Shaping an antibody Fv against a ribonuclease P protein

The starting design is an antibody Fv set against the ribonuclease P protein component from Planctomycetota. Structures and binding effects here are model predictions, and experiments might show something different.

Target sequence: MNDTIHTNTSLKKEQRLRKRKDFEKVFEEGTVFRCKNLNAYVLPNSLDFSRIGLVTGKKVGHAVERNRIRRLLRECFRLNKALLGPGLDVVLVAKKGFPTTFSGAEEEFKRLIGRLKIQRKSG

Starting design: VH: EVQLQQSGAELVKPGASVKLSCKASGYTDDSYIIYWVKQRPGQGPEWIGEINPEFGYTKFNEKFKSKATLTVDKSSSTAYIQLSSLTSEDSAVYYCSSTGDEDTSSDAMFYWGQGTTLTVSS VL: DVVMTQTPKFLLVSAGDRVTITCKASQSVFEELAWYQQKPGQSPKLLIYYVSTRNTGVPDRFTGSGYGTDFTFTISAVQAEDLAVYFCQQDFIEPMTFGGGTKLEIK

A model of the two together, with the target as the first chain:
Amino acid sequence: MNDTIHTNTSLKKEQRLRKRKDFEKVFEEGTVFRCKNLNAYVLPNSLDFSRIGLVTGKKVGHAVERNRIRRLLRECFRLNKALLGPGLDVVLVAKKGFPTTFSGAEEEFKRLIGRLKIQRKSG
Amino acid sequence: EVQLQQSGAELVKPGASVKLSCKASGYTDDSYIIYWVKQRPGQGPEWIGEINPEFGYTKFNEKFKSKATLTVDKSSSTAYIQLSSLTSEDSAVYYCSSTGDEDTSSDAMFYWGQGTTLTVSS
Amino acid sequence: DVVMTQTPKFLLVSAGDRVTITCKASQSVFEELAWYQQKPGQSPKLLIYYVSTRNTGVPDRFTGSGYGTDFTFTISAVQAEDLAVYFCQQDFIEPMTFGGGTKLEIK
Repeated sequence: MNDTIHTNTSLKKEQRLRKRKDFEKVFEEGTVFRCKNLNAYVLPNSLDFSRIGLVTGKKVGHAVERNRIRRLLRECFRLNKALLGPGLDVVLVAKKGFPTTFSGAEEEFKRLIGRLKIQRKSG
Repeated sequence: EVQLQQSGAELVKPGASVKLSCKASGYTDDSYIIYWVKQRPGQGPEWIGEINPEFGYTKFNEKFKSKATLTVDKSSSTAYIQLSSLTSEDSAVYYCSSTGDEDTSSDAMFYWGQGTTLTVSS
Repeated sequence: DVVMTQTPKFLLVSAGDRVTITCKASQSVFEELAWYQQKPGQSPKLLIYYVSTRNTGVPDRFTGSGYGTDFTFTISAVQAEDLAVYFCQQDFIEPMTFGGGTKLEIK
């Protein structure tokens, strides 16, 4: 049996950006990191955990496809939030061409997170 | 066919303000970003900032944050940059540019206006 | 800010020559790099994005390569109409920044 290090994979309500004004603040004040299929808007917060907001642009697809992509990204965050670390409000914007499989979505998510961690160390 | 048409050349005095326009046409929806770029002779372009009508935000290069104000009038599909407290250092060609059509995910500057020459002289 | 350093600043070549322009970023921008052409008296025109993807209508003689901090733009056989200033630009992180440009002249 794996006694592994407890990676908290639950997604608590307070770990989600929910209010319109919270999204607006991250868009306006956050730093934009652009990737091929996914952009991130990142704003430091004063919490000991990070929060996530998920957005799909109009060009991503119809409502069913957009909802699937939001679910995939939510699952990616839930399973991998320890990689992001604490203290950030992050809005992820999926772009046209974002994968509709979990493995593809997770690859893109981890790629973005890796880039964000490199920038935090540099800066 | 996407087109960005900018307002004509401006000659203004130091200390004044000016508002330059960029009329967008040929887009299918409001899911594009409008960029503003400054270019002085013999120099590389400088990104001033952007306005995103889809998500309702503006962002600025910190160098220009106190100098420039970006707005958009959705009813006329016209973006504006207002430059305040003008000095000779603000003399340049100002471009608007935008992201591409709906078939690309790149945020590169696919379309460019013709530029507006701003001259600030005493 | 990410500083984009272009070399060379000037090139004088003959038609048919191969031209190579380099662009170095002060920190990794991964594959978020574009190349623009600005002919005299004109606004810039996007040639290449994502390092190596040609924009619609851009001839095959224009190519790009690189990743991270070191990027190369090549014109395989220069033509008279290629007289222009060429700029690289990163759009990975704000502010978006451009190289200082490379002026290409044809004999």

Numbering runs sequentially along each chain. Binder residues carry VH or VL, and all others are the target's. The Fv covers a largely basic surface. CDR-H2 lies against Phe27 and Lys58, CDR-H3 reaches Arg34, Lys95 and Lys96, and CDR-L3 follows the strand from Thr31 to Arg34. Each design is compared with the parent sequence, meaning the best one so far.

With glycine in place of VL Asp91, does the binder become less sticky toward the target? No, it is predicted to become stickier, and the replacement is kept. The aspartate in CDR-L3 only grazes Arg34, whereas the glycine hydrogen-bonds to it through the backbone. Removing the side chain may let the loop settle against the arginine, although VL Glu32 loses its contacts with Cys35 and Lys36.

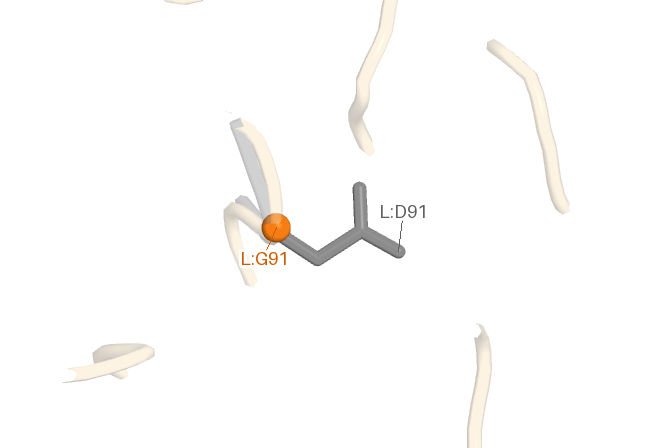
Glycine in place of VL Asp91, with no target residue near enough to draw; close-ups show old side chains in gray, new ones in orange and target residues in blue. Throughout, dashed lines are the polar contacts of just the one model drawn; the text goes by what most predictions agree on, which may be fewer bonds.

Would a design with arginine in place of VH Gly56 outcompete the parent sequence? Yes, the model suggests it would, so the arginine stays. The glycine in CDR-H2 hardly reaches Glu28, and the arginine sits near Arg20, a like charge. These contacts do not explain the gain.

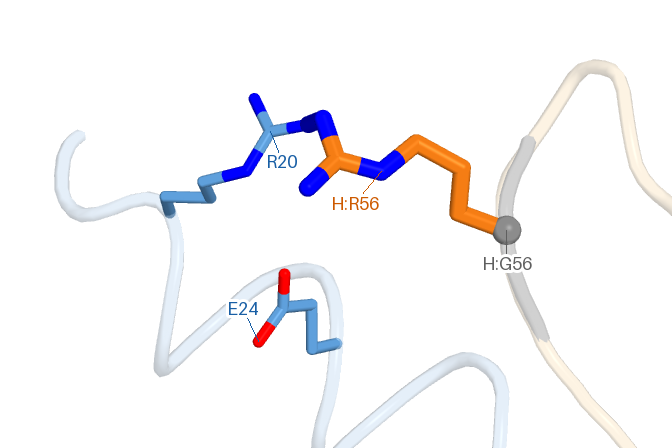
Arginine in place of VH Gly56, with Arg20 and Glu24.

Does proline in place of VH Thr104 make a better or a worse binder? A better one, by prediction, and it is carried forward. The threonine has no lasting contact, while the proline ring rests against Lys59 and Lys96. Proline restricts the backbone and may steady CDR-H3 between the lysines, apparently outweighing the hydrogen bonds to Lys36 that VH Ser105 and VL Tyr50 give up.

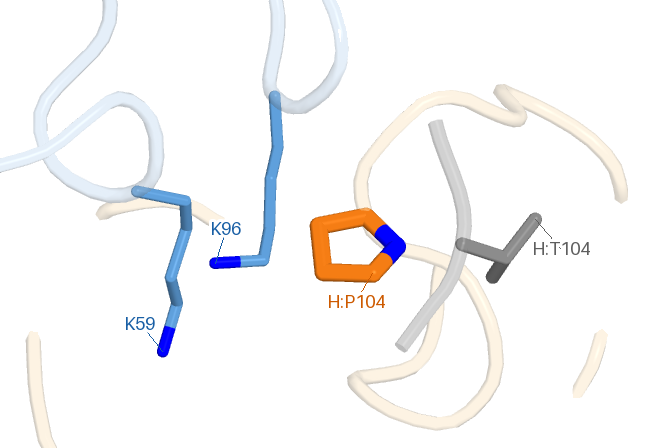
Proline in place of VH Thr104, with Lys59 and Lys96.

What is the binding outcome of arginine in place of VH Asp107 together with tryptophan in place of VL Phe30? Predicted binding is greatly impaired, and both are dropped. The aspartate forms salt bridges with Arg34 and Lys95 and a hydrogen bond with Asn39, while the phenylalanine leans on Arg115. The new design cannot be reliably placed on the target. A positive charge among basic residues is a likely cause, but the tryptophan could contribute.

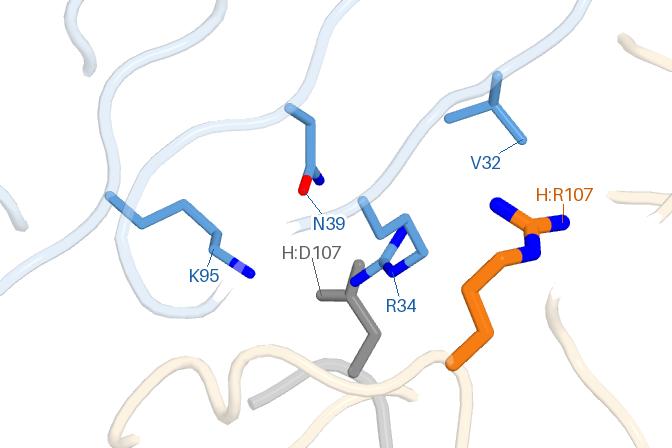
Arginine in place of VH Asp107, with Val32, Arg34, Asn39 and Lys95.

With aspartate in place of VH Glu54, does the binder become less sticky? Yes, it is predicted to be far less sticky, so glutamate remains. The glutamate in CDR-H2 lies along Lys58 and hydrogen-bonds to its backbone. The shorter aspartate trades that bond for a salt bridge with the same lysine, and VH Ser31 loses touch with Lys59. Reaching the backbone may matter more here than pairing charges.

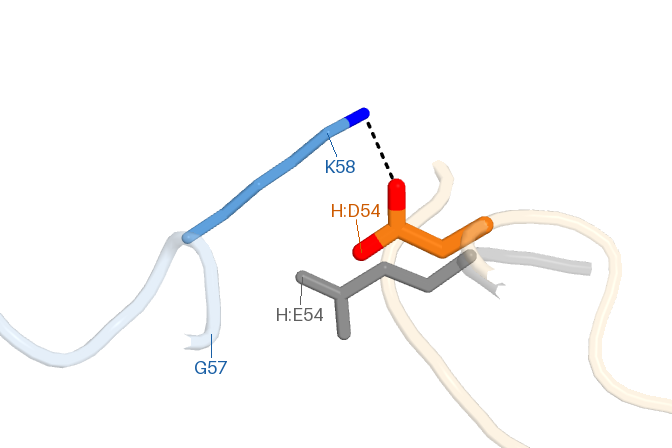
Aspartate in place of VH Glu54, with Gly57 and Lys58.

Would valine in place of VH Ser105, with phenylalanine in place of VL Tyr50, outcompete the parent sequence? No, this design is expected to lose and is set aside. The serine's backbone bond to Lys95 disappears, the valine only skims the target, and VH Pro104 leaves both its lysines. Either aromatic ring meets Lys36. The branched valine may unsettle CDR-H3, though the two replacements cannot be separated.

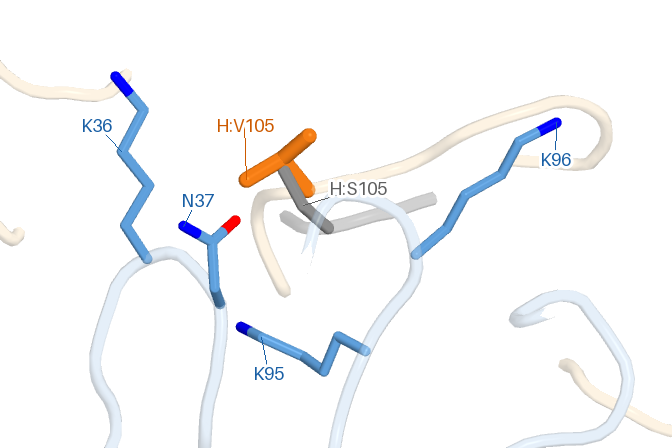
Valine in place of VH Ser105, with Lys36, Asn37, Lys95 and Lys96.

Does phenylalanine in place of VL Glu94 make a better or a worse binder? The model expects a worse one, and the parent sequence stands. In the parent, the glutamate touches Val32 and forms a salt bridge with Arg34. Phenylalanine keeps the Val32 contact and adds a hydrogen bond between their backbones, but loses the bridge. The lost charge or the bulky ring could be responsible.

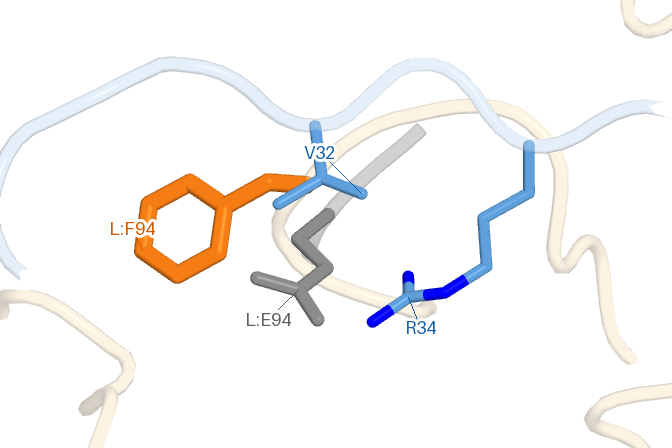
Phenylalanine in place of VL Glu94, with Val32 and Arg34.

How would you characterise phenylalanine in place of VH Tyr57 combined with serine in place of VL Glu94? Predicted binding improves, and both are adopted. The tyrosine contacts Phe27 and hydrogen-bonds to Tyr41. Without the hydroxyl, the ring lies against Arg20, Phe23, Glu24 and Phe27 on a target helix, and VH Glu50 takes over bonding to Tyr41. The serine gives up the Arg34 bridge but bonds to the Val32 backbone through both its hydroxyl and its main chain. Either replacement, or both, could supply the gain.

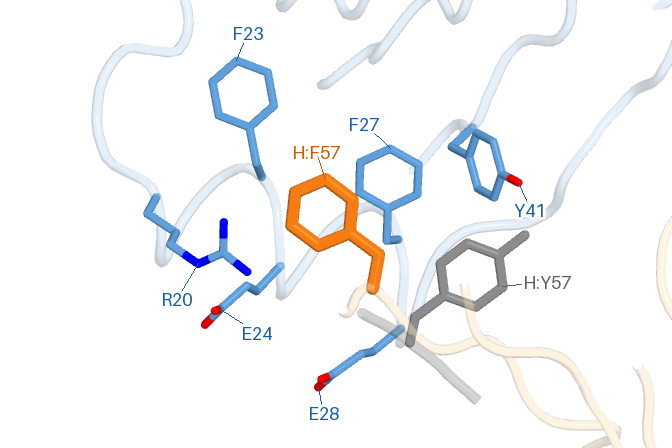
Phenylalanine in place of VH Tyr57, with Arg20, Phe23, Glu24, Phe27, Glu28 and Tyr41.

With tyrosine in place of VL Ser94, does the binder become less sticky? Yes, much less sticky in the model, so serine is retained. The serine fits closely against Val32, whereas the tyrosine design finds no dependable binding position. Together with the phenylalanine result, this suggests that large rings fit poorly beside this strand.

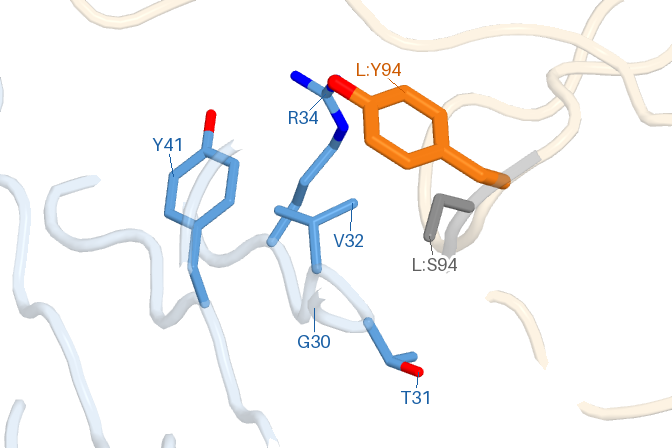
Tyrosine in place of VL Ser94, with Gly30, Thr31, Val32, Arg34 and Tyr41.

Would tryptophan in place of VH Tyr32 outcompete the parent sequence? Plausibly not; they look evenly matched in the prediction, and tyrosine stays. Neither ring keeps in contact with the target from this CDR-H1 position, so the extra surface probably goes unused.

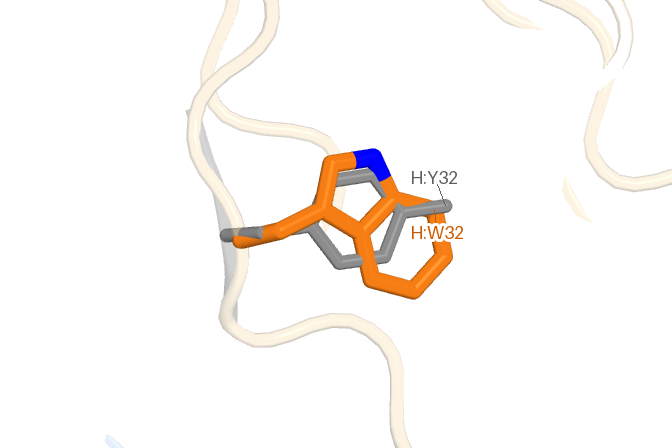
Tryptophan in place of VH Tyr32, with no target residue near enough to draw.

Does arginine in place of VH Ser105 make a better or a worse binder? Neither; predicted binding is comparable, and the parent sequence is unchanged. Both residues touch Lys36 and bond to Lys95 through the backbone. The position seems to tolerate a long, charged side chain while that bond survives.

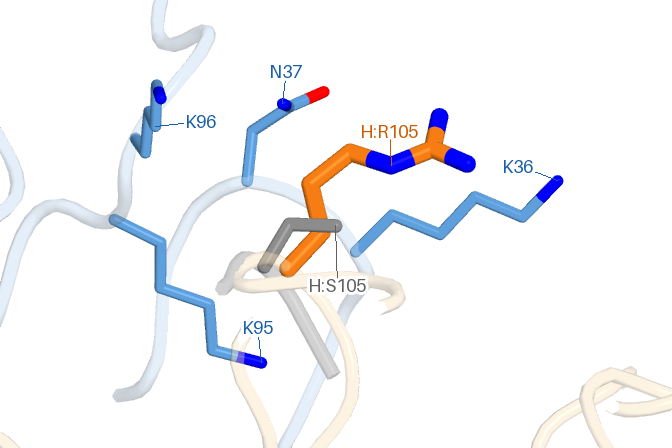
Arginine in place of VH Ser105, with Lys36, Asn37, Lys95 and Lys96.

What is the binding outcome of isoleucine in place of VH Ser105 together with lysine in place of VH Asp107? Binding is predicted to be severely impaired, and neither is kept. No trustworthy arrangement of the complex emerges. Lysine removes the acid that pairs with Arg34 and Lys95, and isoleucine, branched like valine, may disturb the backbone bond to Lys95. Both charge reversals at VH 107 fare very poorly, though neither is tested alone.

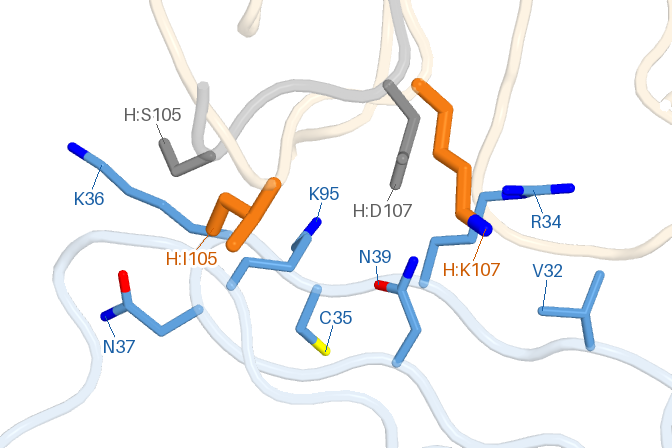
Isoleucine in place of VH Ser105 and lysine in place of VH Asp107, laid onto the parent's pose, with Arg34, Lys36, Asn39 and Lys95 among the residues drawn.

With leucine in place of VH Phe57, does the binder become less sticky? Yes, it is computed to be less sticky, so phenylalanine remains. Leucine still meets Glu24 and Phe27 but misses Arg20 and Phe23. A broad, flat ring appears to cover this helix better than a smaller aliphatic group.

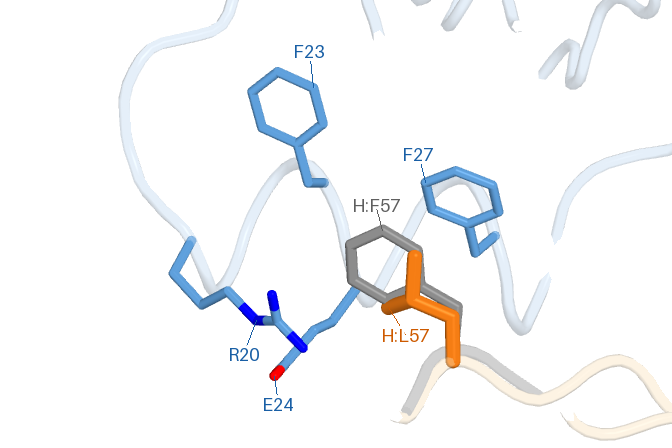
Leucine in place of VH Phe57, with Arg20, Phe23, Glu24 and Phe27.

Would proline in place of VL Ser28 outcompete the parent sequence? Probably not; the model puts them level, and serine stays. Both bond to Gln119 through the CDR-L1 backbone, which may explain why the side chain matters little. Elsewhere, changes seem to offset one another: VL Tyr67 gains a hydrogen bond to Arg115, while VH Asp107 loses its bridge to Arg34.

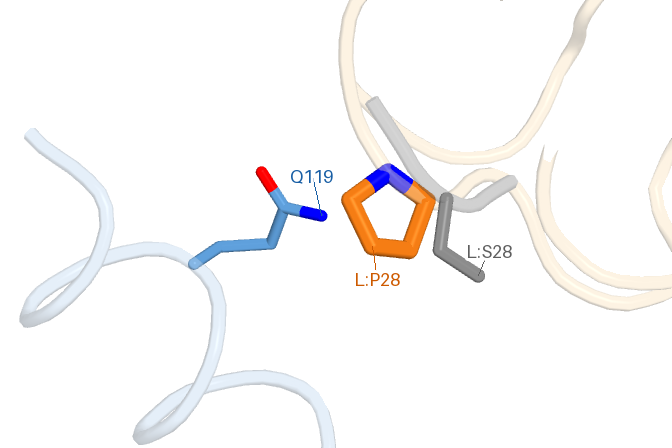
Proline in place of VL Ser28, with Gln119.

Does serine in place of VL Phe92 make a better or a worse binder? A worse one, according to the prediction, and it is not adopted. The ring in CDR-L3 nestles against Phe33, Arg115 and Gln119. Serine preserves the backbone bond with Arg34 and hydrogen-bonds to Gln119, but that apparently cannot make up for the lost packing.

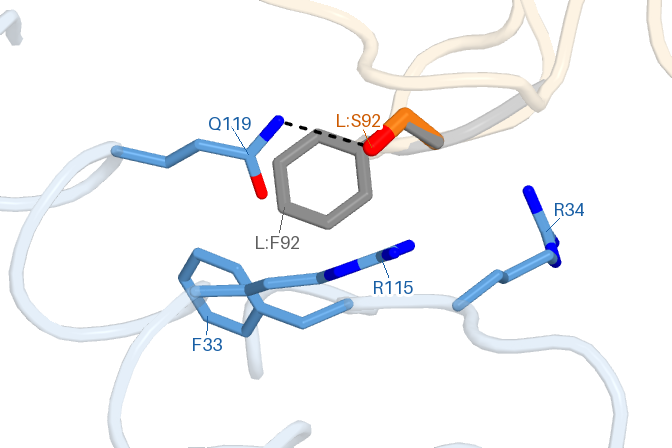
Serine in place of VL Phe92, with Phe33, Arg34, Arg115 and Gln119.

The best design overall carries VH Arg56, VH Phe57, VH Pro104, VL Gly91 and VL Ser94. It is predicted to bind far better than the starting design, with a confidently modelled interface.

Final design: VH: EVQLQQSGAELVKPGASVKLSCKASGYTDDSYIIYWVKQRPGQGPEWIGEINPEFRFTKFNEKFKSKATLTVDKSSSTAYIQLSSLTSEDSAVYYCSSTGDEDPSSDAMFYWGQGTTLTVSS VL: DVVMTQTPKFLLVSAGDRVTITCKASQSVFEELAWYQQKPGQSPKLLIYYVSTRNTGVPDRFTGSGYGTDFTFTISAVQAEDLAVYFCQQGFISPMTFGGGTKLEIK

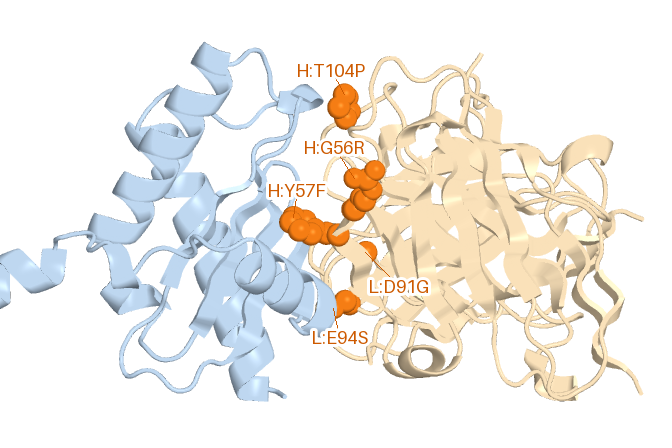
The whole final complex, with the target in pale blue, the binder in pale orange and side chains that differ from the start as orange spheres.

For this target, the predictions favor acids placed precisely among its basic residues: VH Asp107 at Arg34 and Lys95, and VH Glu54 long enough to reach the Lys58 backbone. They favor aromatic rings at VH 57, against the Phe23 and Phe27 helix, and at VL 92, against Phe33. Small residues suit VL 91 and VL 94, and proline suits VH 104. Arginine is favored at VH 56, for unclear reasons. They argue against shortening VH Glu54, shrinking either aromatic anchor or putting large rings at VL 94. On the evidence of paired replacements only, positive charge at VH 107 and beta-branched side chains at VH 105 are also best avoided.